Substitutions in a nanobody against HNH endonuclease

The target is HNH endonuclease, or possibly one domain of it: MGVKKPKPYNNGTMTSAGFWGMIRSALRQKSRWWKPVAEAKKLARRVYKGKNKRQKWEYQCNHCKKWFPDKNIQVDHIVEAGSLKCKEDLPDFVERLFCEVDGFQVLCKPCHKVKTDVYKKSLKK

The starting nanobody, numbered sequentially like the target, is: DVQLQASGGGSVQAGGSLRLSCVASQNVDSFSGMGWYRQVPGSQRERVALIGLVSTIYAGSVEGRFTISRDNAKNSIYLQMNNLKPEDSAVYYCRAYYKKQYWGQGTQVTVSS

Predicted starting complex, target first:
Amino acid sequence: MGVKKPKPYNNGTMTSAGFWGMIRSALRQKSRWWKPVAEAKKLARRVYKGKNKRQKWEYQCNHCKKWFPDKNIQVDHIVEAGSLKCKEDLPDFVERLFCEVDGFQVLCKPCHKVKTDVYKKSLKK
Amino acid sequence: DVQLQASGGGSVQAGGSLRLSCVASQNVDSFSGMGWYRQVPGSQRERVALIGLVSTIYAGSVEGRFTISRDNAKNSIYLQMNNLKPEDSAVYYCRAYYKKQYWGQGTQVTVSS
Repeated sequence: MGVKKPKPYNNGTMTSAGFWGMIRSALRQKSRWWKPVAEAKKLARRVYKGKNKRQKWEYQCNHCKKWFPDKNIQVDHIVEAGSLKCKEDLPDFVERLFCEVDGFQVLCKPCHKVKTDVYKKSLKK
Repeated sequence: DVQLQASGGGSVQAGGSLRLSCVASQNVDSFSGMGWYRQVPGSQRERVALIGLVSTIYAGSVEGRFTISRDNAKNSIYLQMNNLKPEDSAVYYCRAYYKKQYWGQGTQVTVSS
């Protein structure tokens, strides 16, 4: 018989993983409204002067340095927010998730995938 | 826990150069980020340079003068500081991101005019 997972939250019905997962999700959802994210995106753009006259802006990927329309880029944390698994993680998680404008970069979707793959590999060490 | 040992501070005249070193107790190639911060008395620490997984970033005030680099064989990062100015005088701290964040102790840089 395996070891029972502790359920220290919600009157003995919720695991620590369940509780901190809920808090992490709430914070990540709210971070989409964090003003420095929008500011970082604006800092990476320029007036588009190409063939599509209805496109107003293009954005530079900080990794490959090429220019893309809005739909092909993402605003990225230069250092990922990391995990939130316990109370002691909270200060570092909040500081990284809600970093100031210089903690963000714009990446095109392919370069964002490269970063994600590198990060996943670093977690296995 | 990760332990960080910063060194290389000192006194130099304006226009001079210094190289700061930060040695980690663990393999630095597993860190998702490492960087240098500085602090003058009475102010908040400010980020000087950061190596992330796919990019490097510098404070505007040091861009073109400072270079951060990584040496995995020595478990170290460096900050090469060229064309130093009096306003670069500060205590410099290295920082690492590995599961959580860690700080080294400071090393004093003093630039005299």

All structures and binding effects here come from computation, not from measurement.

1. Can V54A with Y97W be regarded as beneficial for engaging the target? Result: No, it is predicted to be detrimental. In the starting design, our first template, CDR2 Val54 rests against target His63 and Lys115, and CDR3 Tyr97 against target Val79 and Arg96. Shrinking one and enlarging the other may spoil the fit, but the mutant yields no reliable structure to check.

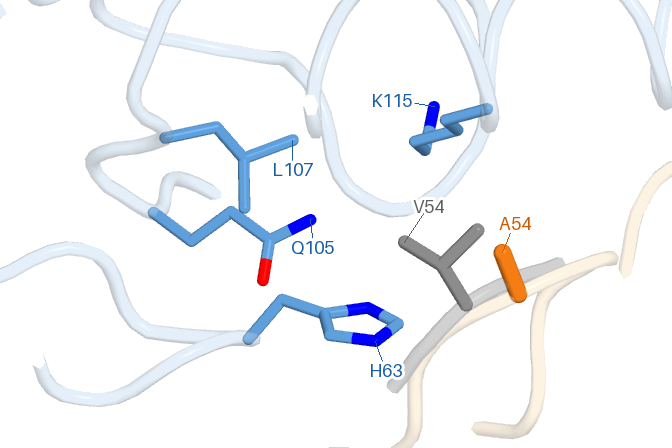
V54A near target His63 and Lys115, with the old side chain gray, the new one orange and target residues blue. Here and below, any dashes link polar atoms that lie close in one sampled model; the text follows the consensus of the predictions, so the two can differ.

2. Does S30N with S55P improve binding, or is it a liability? Result: It is a large predicted liability. CDR1 Ser30 touches target Lys125, and CDR2 Ser55 hydrogen-bonds to target Gln105. Proline lacks that hydroxyl and constrains the backbone, a possible cause, though the mutant's placement is uncertain.

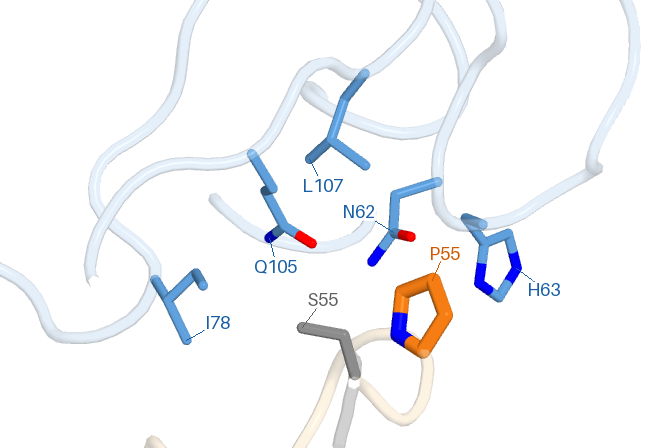
S55P near target Asn62 and Gln105.

3. Is the S55D, R95K mutant predicted to strengthen or weaken binding? Result: Predicted to weaken it. Aspartate puts a charge where Ser55 meets target Gln105, while lysine shortens the CDR3 side chain that pairs with target Glu95. No dependable complex emerges, so either could be responsible.

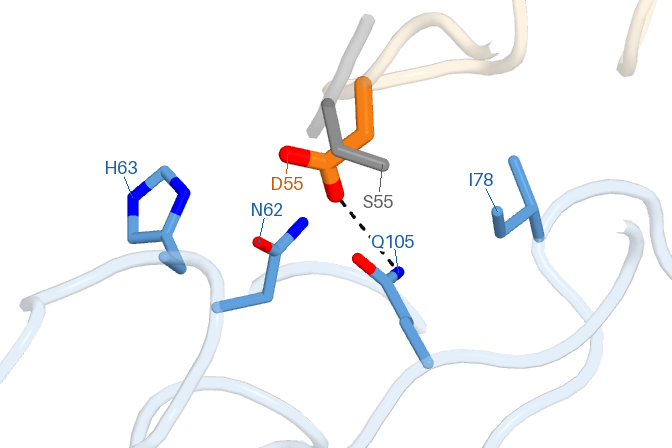
S55D near target Ile78 and Gln105.

4. Would the S30N, G52D mutant be a stronger or a weaker candidate? Result: Weaker, the model suggests. Besides altering Ser30 beside target Lys125, it adds a carboxylate at CDR2 Gly52, which grazes target Ile78. Charge may sit poorly by that hydrophobic residue, but the new contacts are unresolved.

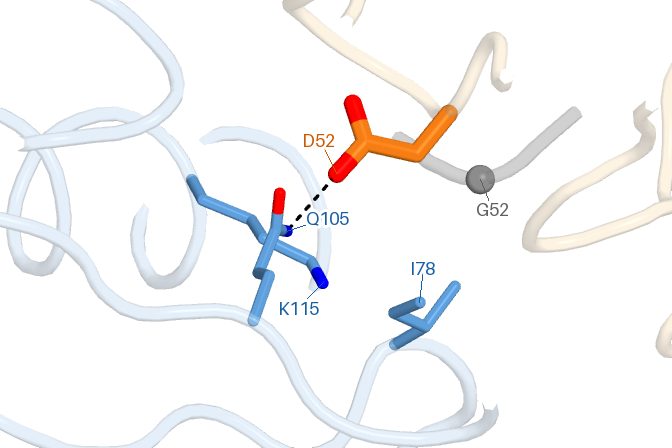
G52D near target Ile78.

5. Can L50H with I57N be regarded as beneficial? Result: No, it is computed to be detrimental. In CDR2, Leu50 covers target Ile78 and Val79, and Ile57 also meets Ile78. Polar replacements probably suit this greasy patch less well, and the mutant finds no convincing position.

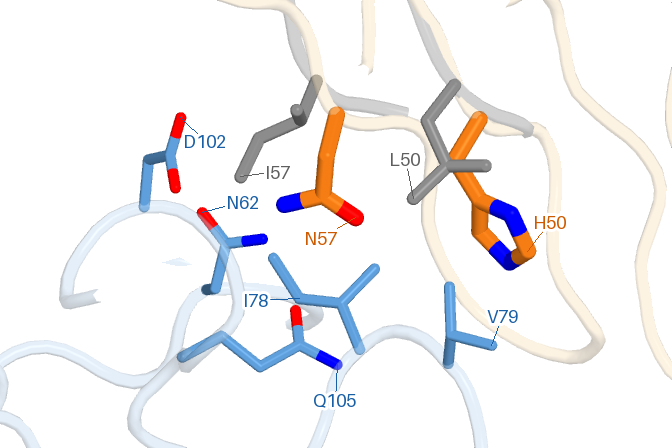
L50H and I57N near target Ile78 and Val79.

6. Does L53F with Y97H improve binding, or is it a liability? Result: Neither; it is predicted to be neutral. In CDR2, Phe53 keeps leucine's contacts with target Val118 and Tyr119, trading Lys115 for Glu80 and Ser122. His97, like tyrosine, lies against target Val79 and Arg96, so a smaller ring seems acceptable. The template stays.

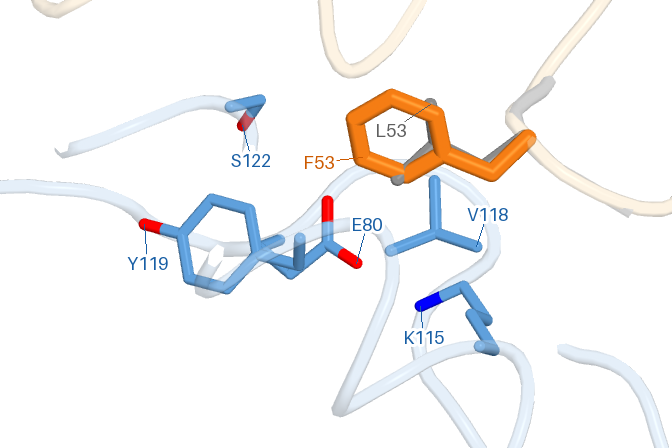
L53F near target Glu80, Val118, Tyr119 and Ser122.

7. Is the V54Y, K100R mutant predicted to strengthen or weaken binding? Result: Predicted to strengthen it. Tyr54 retains valine's contacts with target His63 and Lys115 and also reaches Leu107, plausibly burying more hydrophobic surface. CDR3 Arg100 only brushes target Asp89 and Arg96, much as lysine brushed Asp92 and Arg96. Elsewhere, binder Ser55 gains a hydrogen bond to target Asn62, while binder Asp29 loses its salt bridge to target Lys125. Both substitutions enter the template.

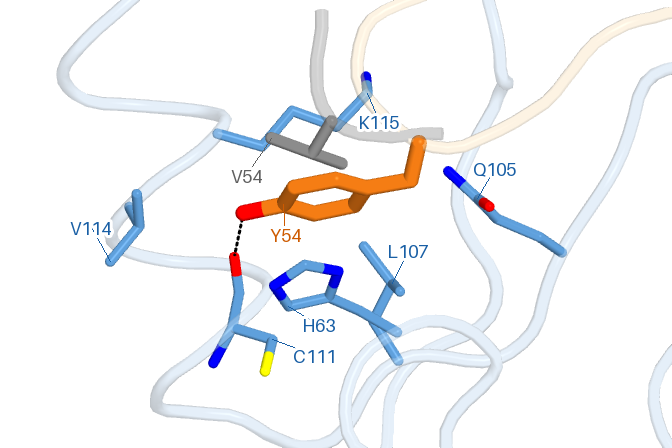
V54Y near target His63, Leu107 and Lys115.

8. Would the G33D, Q101S mutant be a stronger or a weaker candidate? Result: Weaker, by prediction. CDR1 Gly33 skims target Val79, and CDR3 Gln101 leans on target Asp92. One position gains a charge and the other loses reach, but without a trustworthy structure their effects cannot be separated.

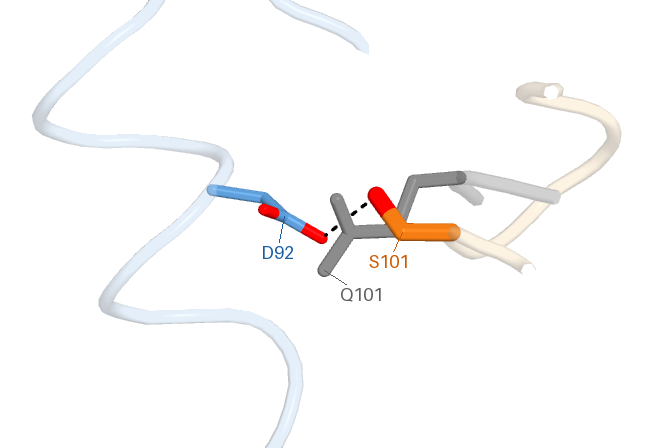
Q101S near target Asp92.

9. Can G52P with Y98G be regarded as beneficial? Result: No, it is expected to be detrimental. Pro52 meets target Ile78 more fully than glycine does. In CDR3, Gly98 keeps the backbone hydrogen bond to target Arg96 but loses tyrosine's packing and hydrogen bond with target Ser122. Binder Tyr54 also leaves target Leu107, and these losses may outweigh the gains.

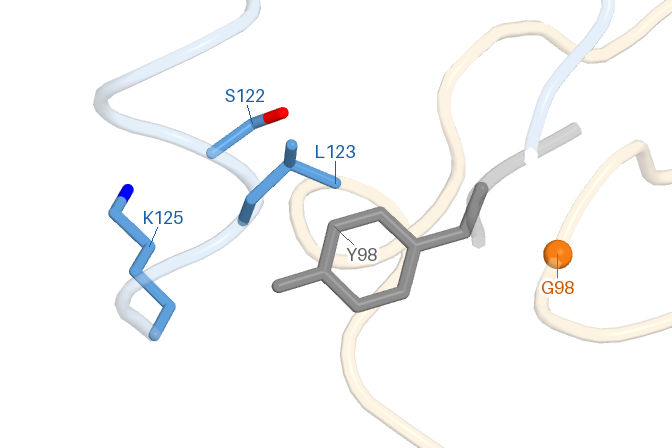
Y98G near target Ser122.

10. Does T56I with Y97M improve binding, or is it a liability? Result: It is a severe liability in the model. CDR2 Thr56 has no lasting target contact, whereas Tyr97 lies against target Val79 and Arg96. Flexible methionine may replace a flat ring poorly, although no credible complex is available to show it.

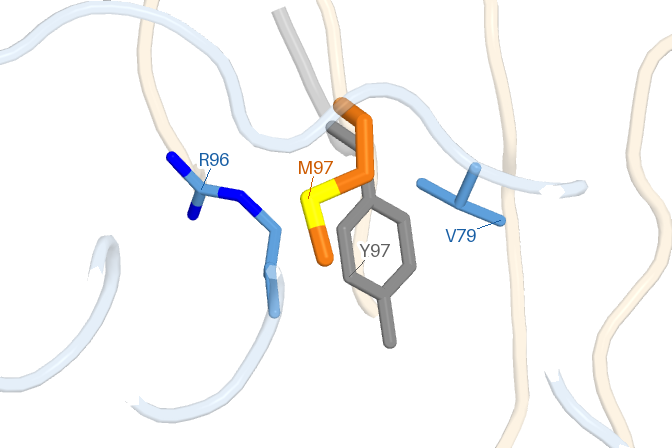
Y97M near target Val79 and Arg96.

11. Is the Y54I, Q101S mutant predicted to strengthen or weaken binding? Result: Predicted to strengthen it greatly. Ile54 keeps tyrosine's contacts with target His63, Leu107 and Lys115, and its backbone now hydrogen-bonds to His63. Where Gln101 merely touched target Asp92, Ser101 bonds to it through backbone and hydroxyl, and bonds to target Arg96 too. Compact side chains may let both loops settle closer, though neither substitution is tested alone. Both are carried into the template.

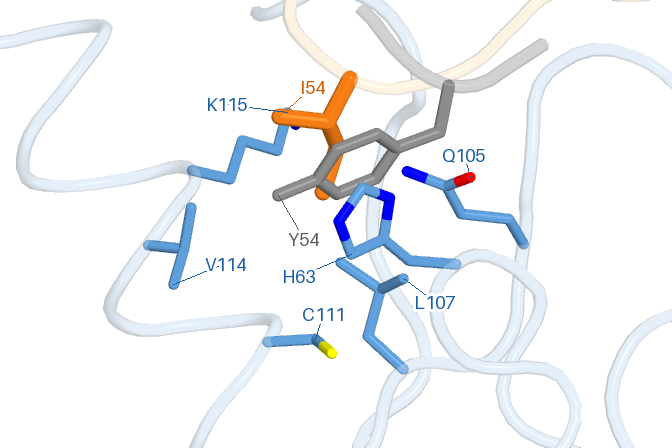
Y54I near target His63, Leu107 and Lys115.

12. Would the G33D, S55G mutant be a stronger or a weaker candidate? Result: Much weaker, the model indicates. Unlike glycine, Asp33 contacts target Val79 and forms a salt bridge with Arg96, but Gly55 loses serine's hydrogen bond to target Gln105. The nanobody shifts, and framework Arg47 gives up packing and a hydrogen bond with target Asp102. A new salt bridge need not mean a better design.

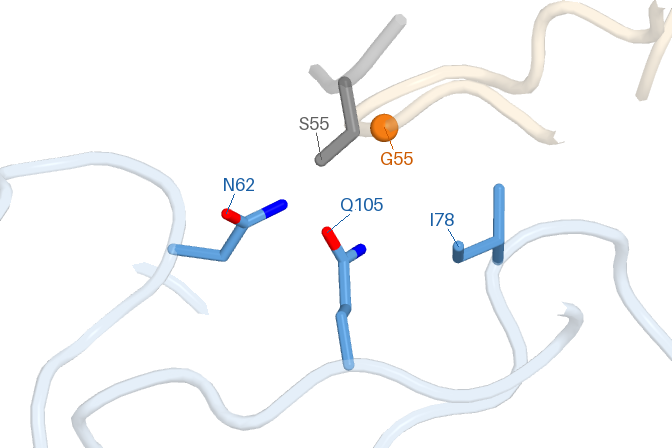
S55G near target Ile78 and Gln105.

13. Can G33D with Y98G be regarded as beneficial? Result: No, it is predicted to be detrimental. Asp33 adds a contact with hydrophobic target Val79 but no salt bridge, while Gly98 preserves the backbone bond to target Arg96. Binder Leu50 leaves target Ile78 and binder Arg95 leaves target Asp92, suggesting that the disturbance spreads.

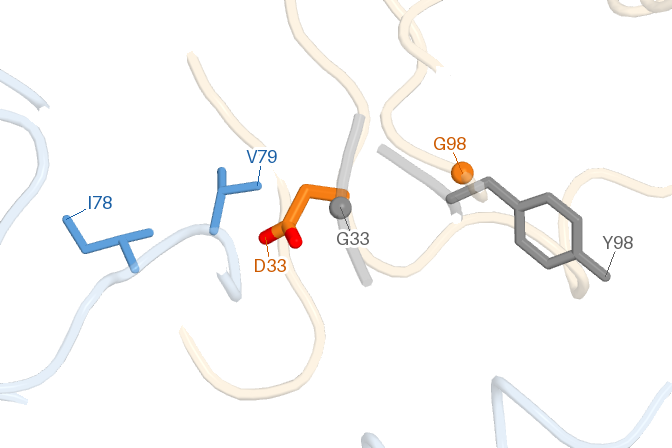
Y98G and G33D, with target Ile78 and Val79.

14. Does Y97I with K99Q improve binding, or is it a liability? Result: It is a major predicted liability. Ile97 still touches target Val79 and Arg96, but CDR3 Gln99 lacks the bond that lysine's backbone makes with the backbone of target Ser83. Binder Tyr98 and Ser101 also lose their hydrogen bonds to target Arg96, so the loop probably sits less well.

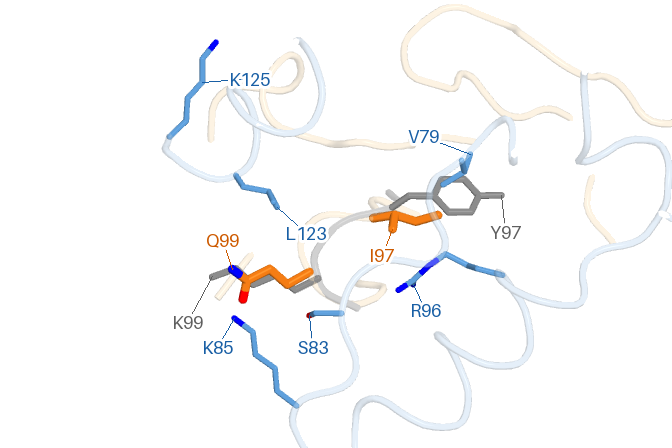
K99Q and Y97I near target Val79, Ser83 and Arg96.

15. Is the G33D, M34I mutant predicted to strengthen or weaken binding? Result: Predicted to weaken it sharply. Neither CDR1 residue steadily touches the target in the template, and the mutant cannot be placed reliably. Contacts do not explain this result; altered loop shape is one possibility.

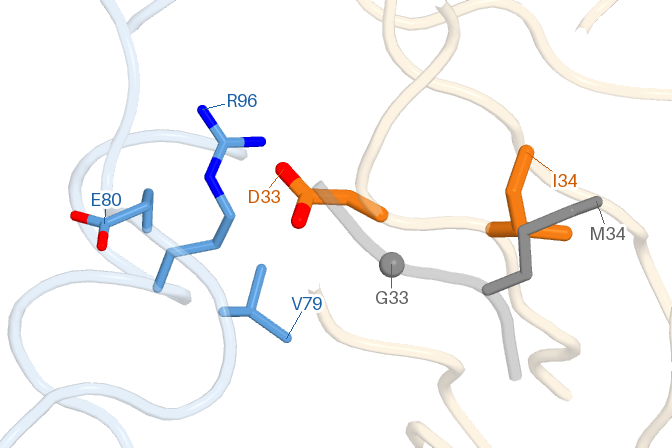
G33D and M34I, with target Val79, Glu80 and Arg96.

16. Would the G33D, Y97M mutant be a stronger or a weaker candidate? Result: Far weaker, by computation. It adds charge at binder position 33 and removes the ring facing target Val79 and Arg96. Both substitutions have appeared in other weaker mutants, and the uncertain structure singles out neither.

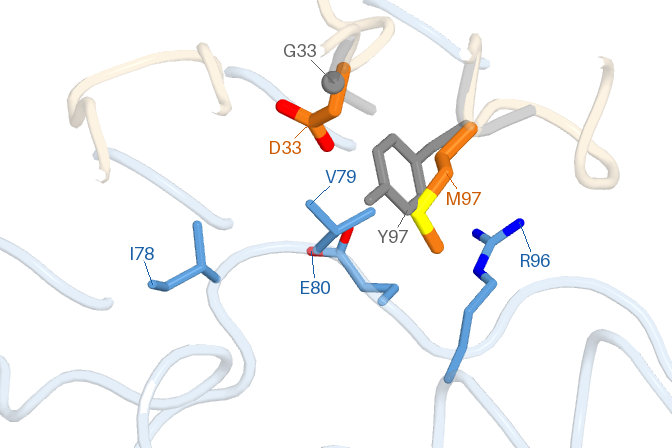
Y97M and G33D laid onto the template's pose, with target Ile78, Val79, Glu80 and Arg96.

17. Can G33D with G52P be regarded as beneficial? Result: No, it is predicted to be highly detrimental. These binder glycines have little contact to lose, with only Gly52 grazing target Ile78. They may instead provide room or backbone freedom, though no well-defined complex confirms this.

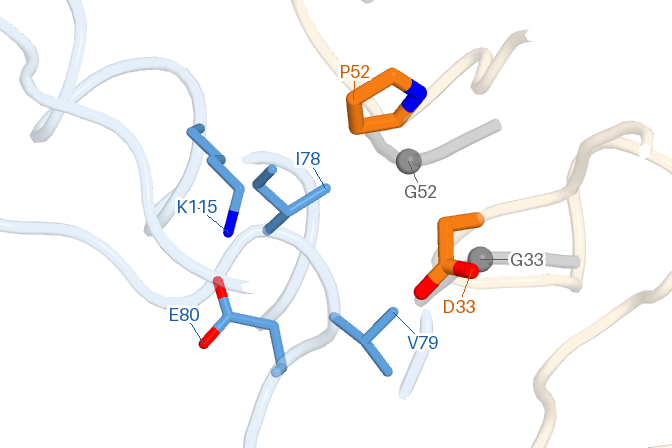
G33D and G52P, with target Ile78 and Val79.

18. Does R95H with R100N improve binding, or is it a liability? Result: It is a heavy liability in the prediction. Binder Arg95 forms salt bridges with target Asp92 and Glu95, while binder Arg100 pairs with target Asp89 and rests on Glu88. The shorter, largely uncharged replacements hold none of these contacts, and neighboring CDR3 backbone bonds vanish too. This acidic stretch appears to need long, positive partners.

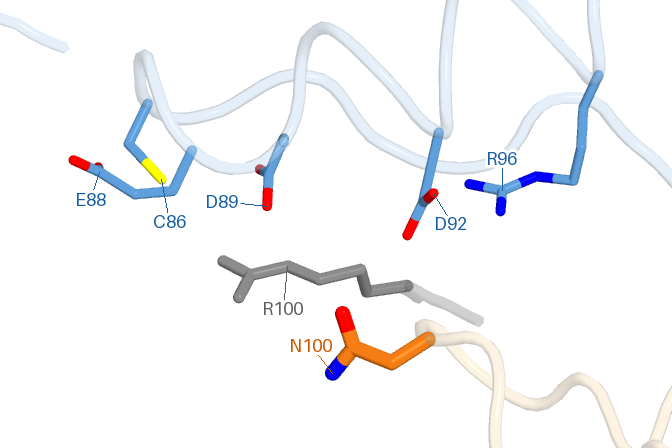
R100N near target Glu88 and Asp89.

19. Is the R95P, S101T mutant predicted to strengthen or weaken binding? Result: Predicted to weaken it. Thr101 preserves serine's hydrogen bonds to target Asp92 and Arg96, whereas Pro95 loses the salt bridges to target Asp92 and Glu95. Binder Lys99 also releases target Ser83. Proline is the likelier cause, though it is not tested alone.

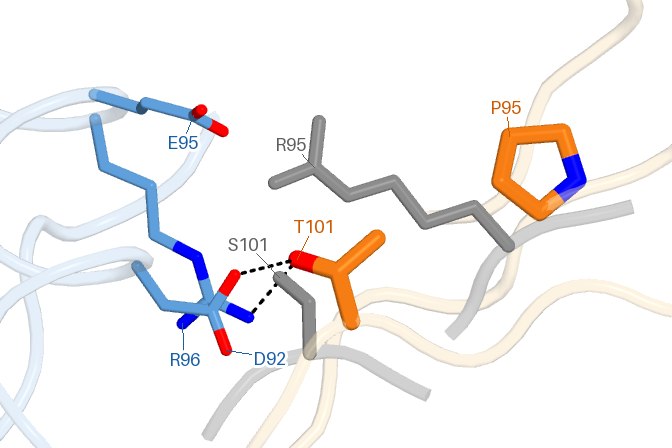
S101T and R95P near target Asp92, Glu95 and Arg96.

The best design is mutant 11, which carries V54I, K100R and Q101S relative to the start. It is predicted to bind far better, with moderate confidence in its interface: DVQLQASGGGSVQAGGSLRLSCVASQNVDSFSGMGWYRQVPGSQRERVALIGLISTIYAGSVEGRFTISRDNAKNSIYLQMNNLKPEDSAVYYCRAYYKRSYWGQGTQVTVSS

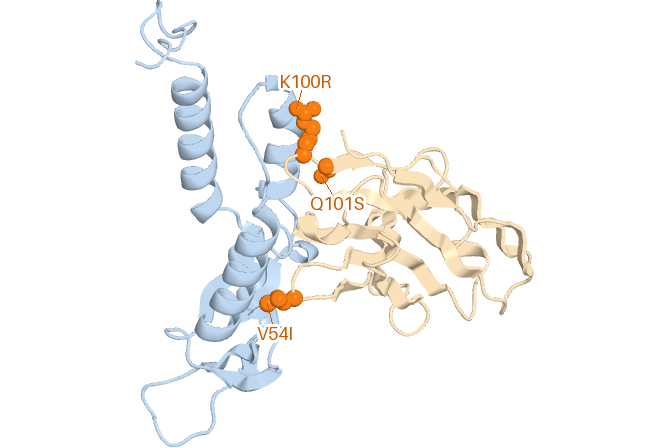
The final complex, with the target pale blue, the binder pale orange and side chains that differ from the start as orange spheres.

The predictions favor a hydrophobic CDR2: Leu50 and Ile57 over the target's Ile78 and Val79 patch, leucine or perhaps phenylalanine at 53 against target Val118 and Tyr119, and Ile54 against target His63, Leu107 and Lys115. Beside these, binder Ser55 offers a hydroxyl to target Gln105, and framework Arg47 pairs with target Asp102.

In CDR3, they favor arginines at 95 and 100 for target Asp89, Asp92 and Glu95, a modest ring at 97 against target Val79 and Arg96, and a small hydroxyl side chain at 101 for target Asp92 and Arg96. Binder Tyr98 and Lys99 add backbone bonds to target Arg96 and Ser83.

They disfavor replacing binder Gly33 with aspartate, filling the space at Gly52, making positions 50 and 57 polar, or giving up Ser55, Arg95 or the rings at 97 and 98. Because every mutant combines two substitutions, each of these preferences remains an inference.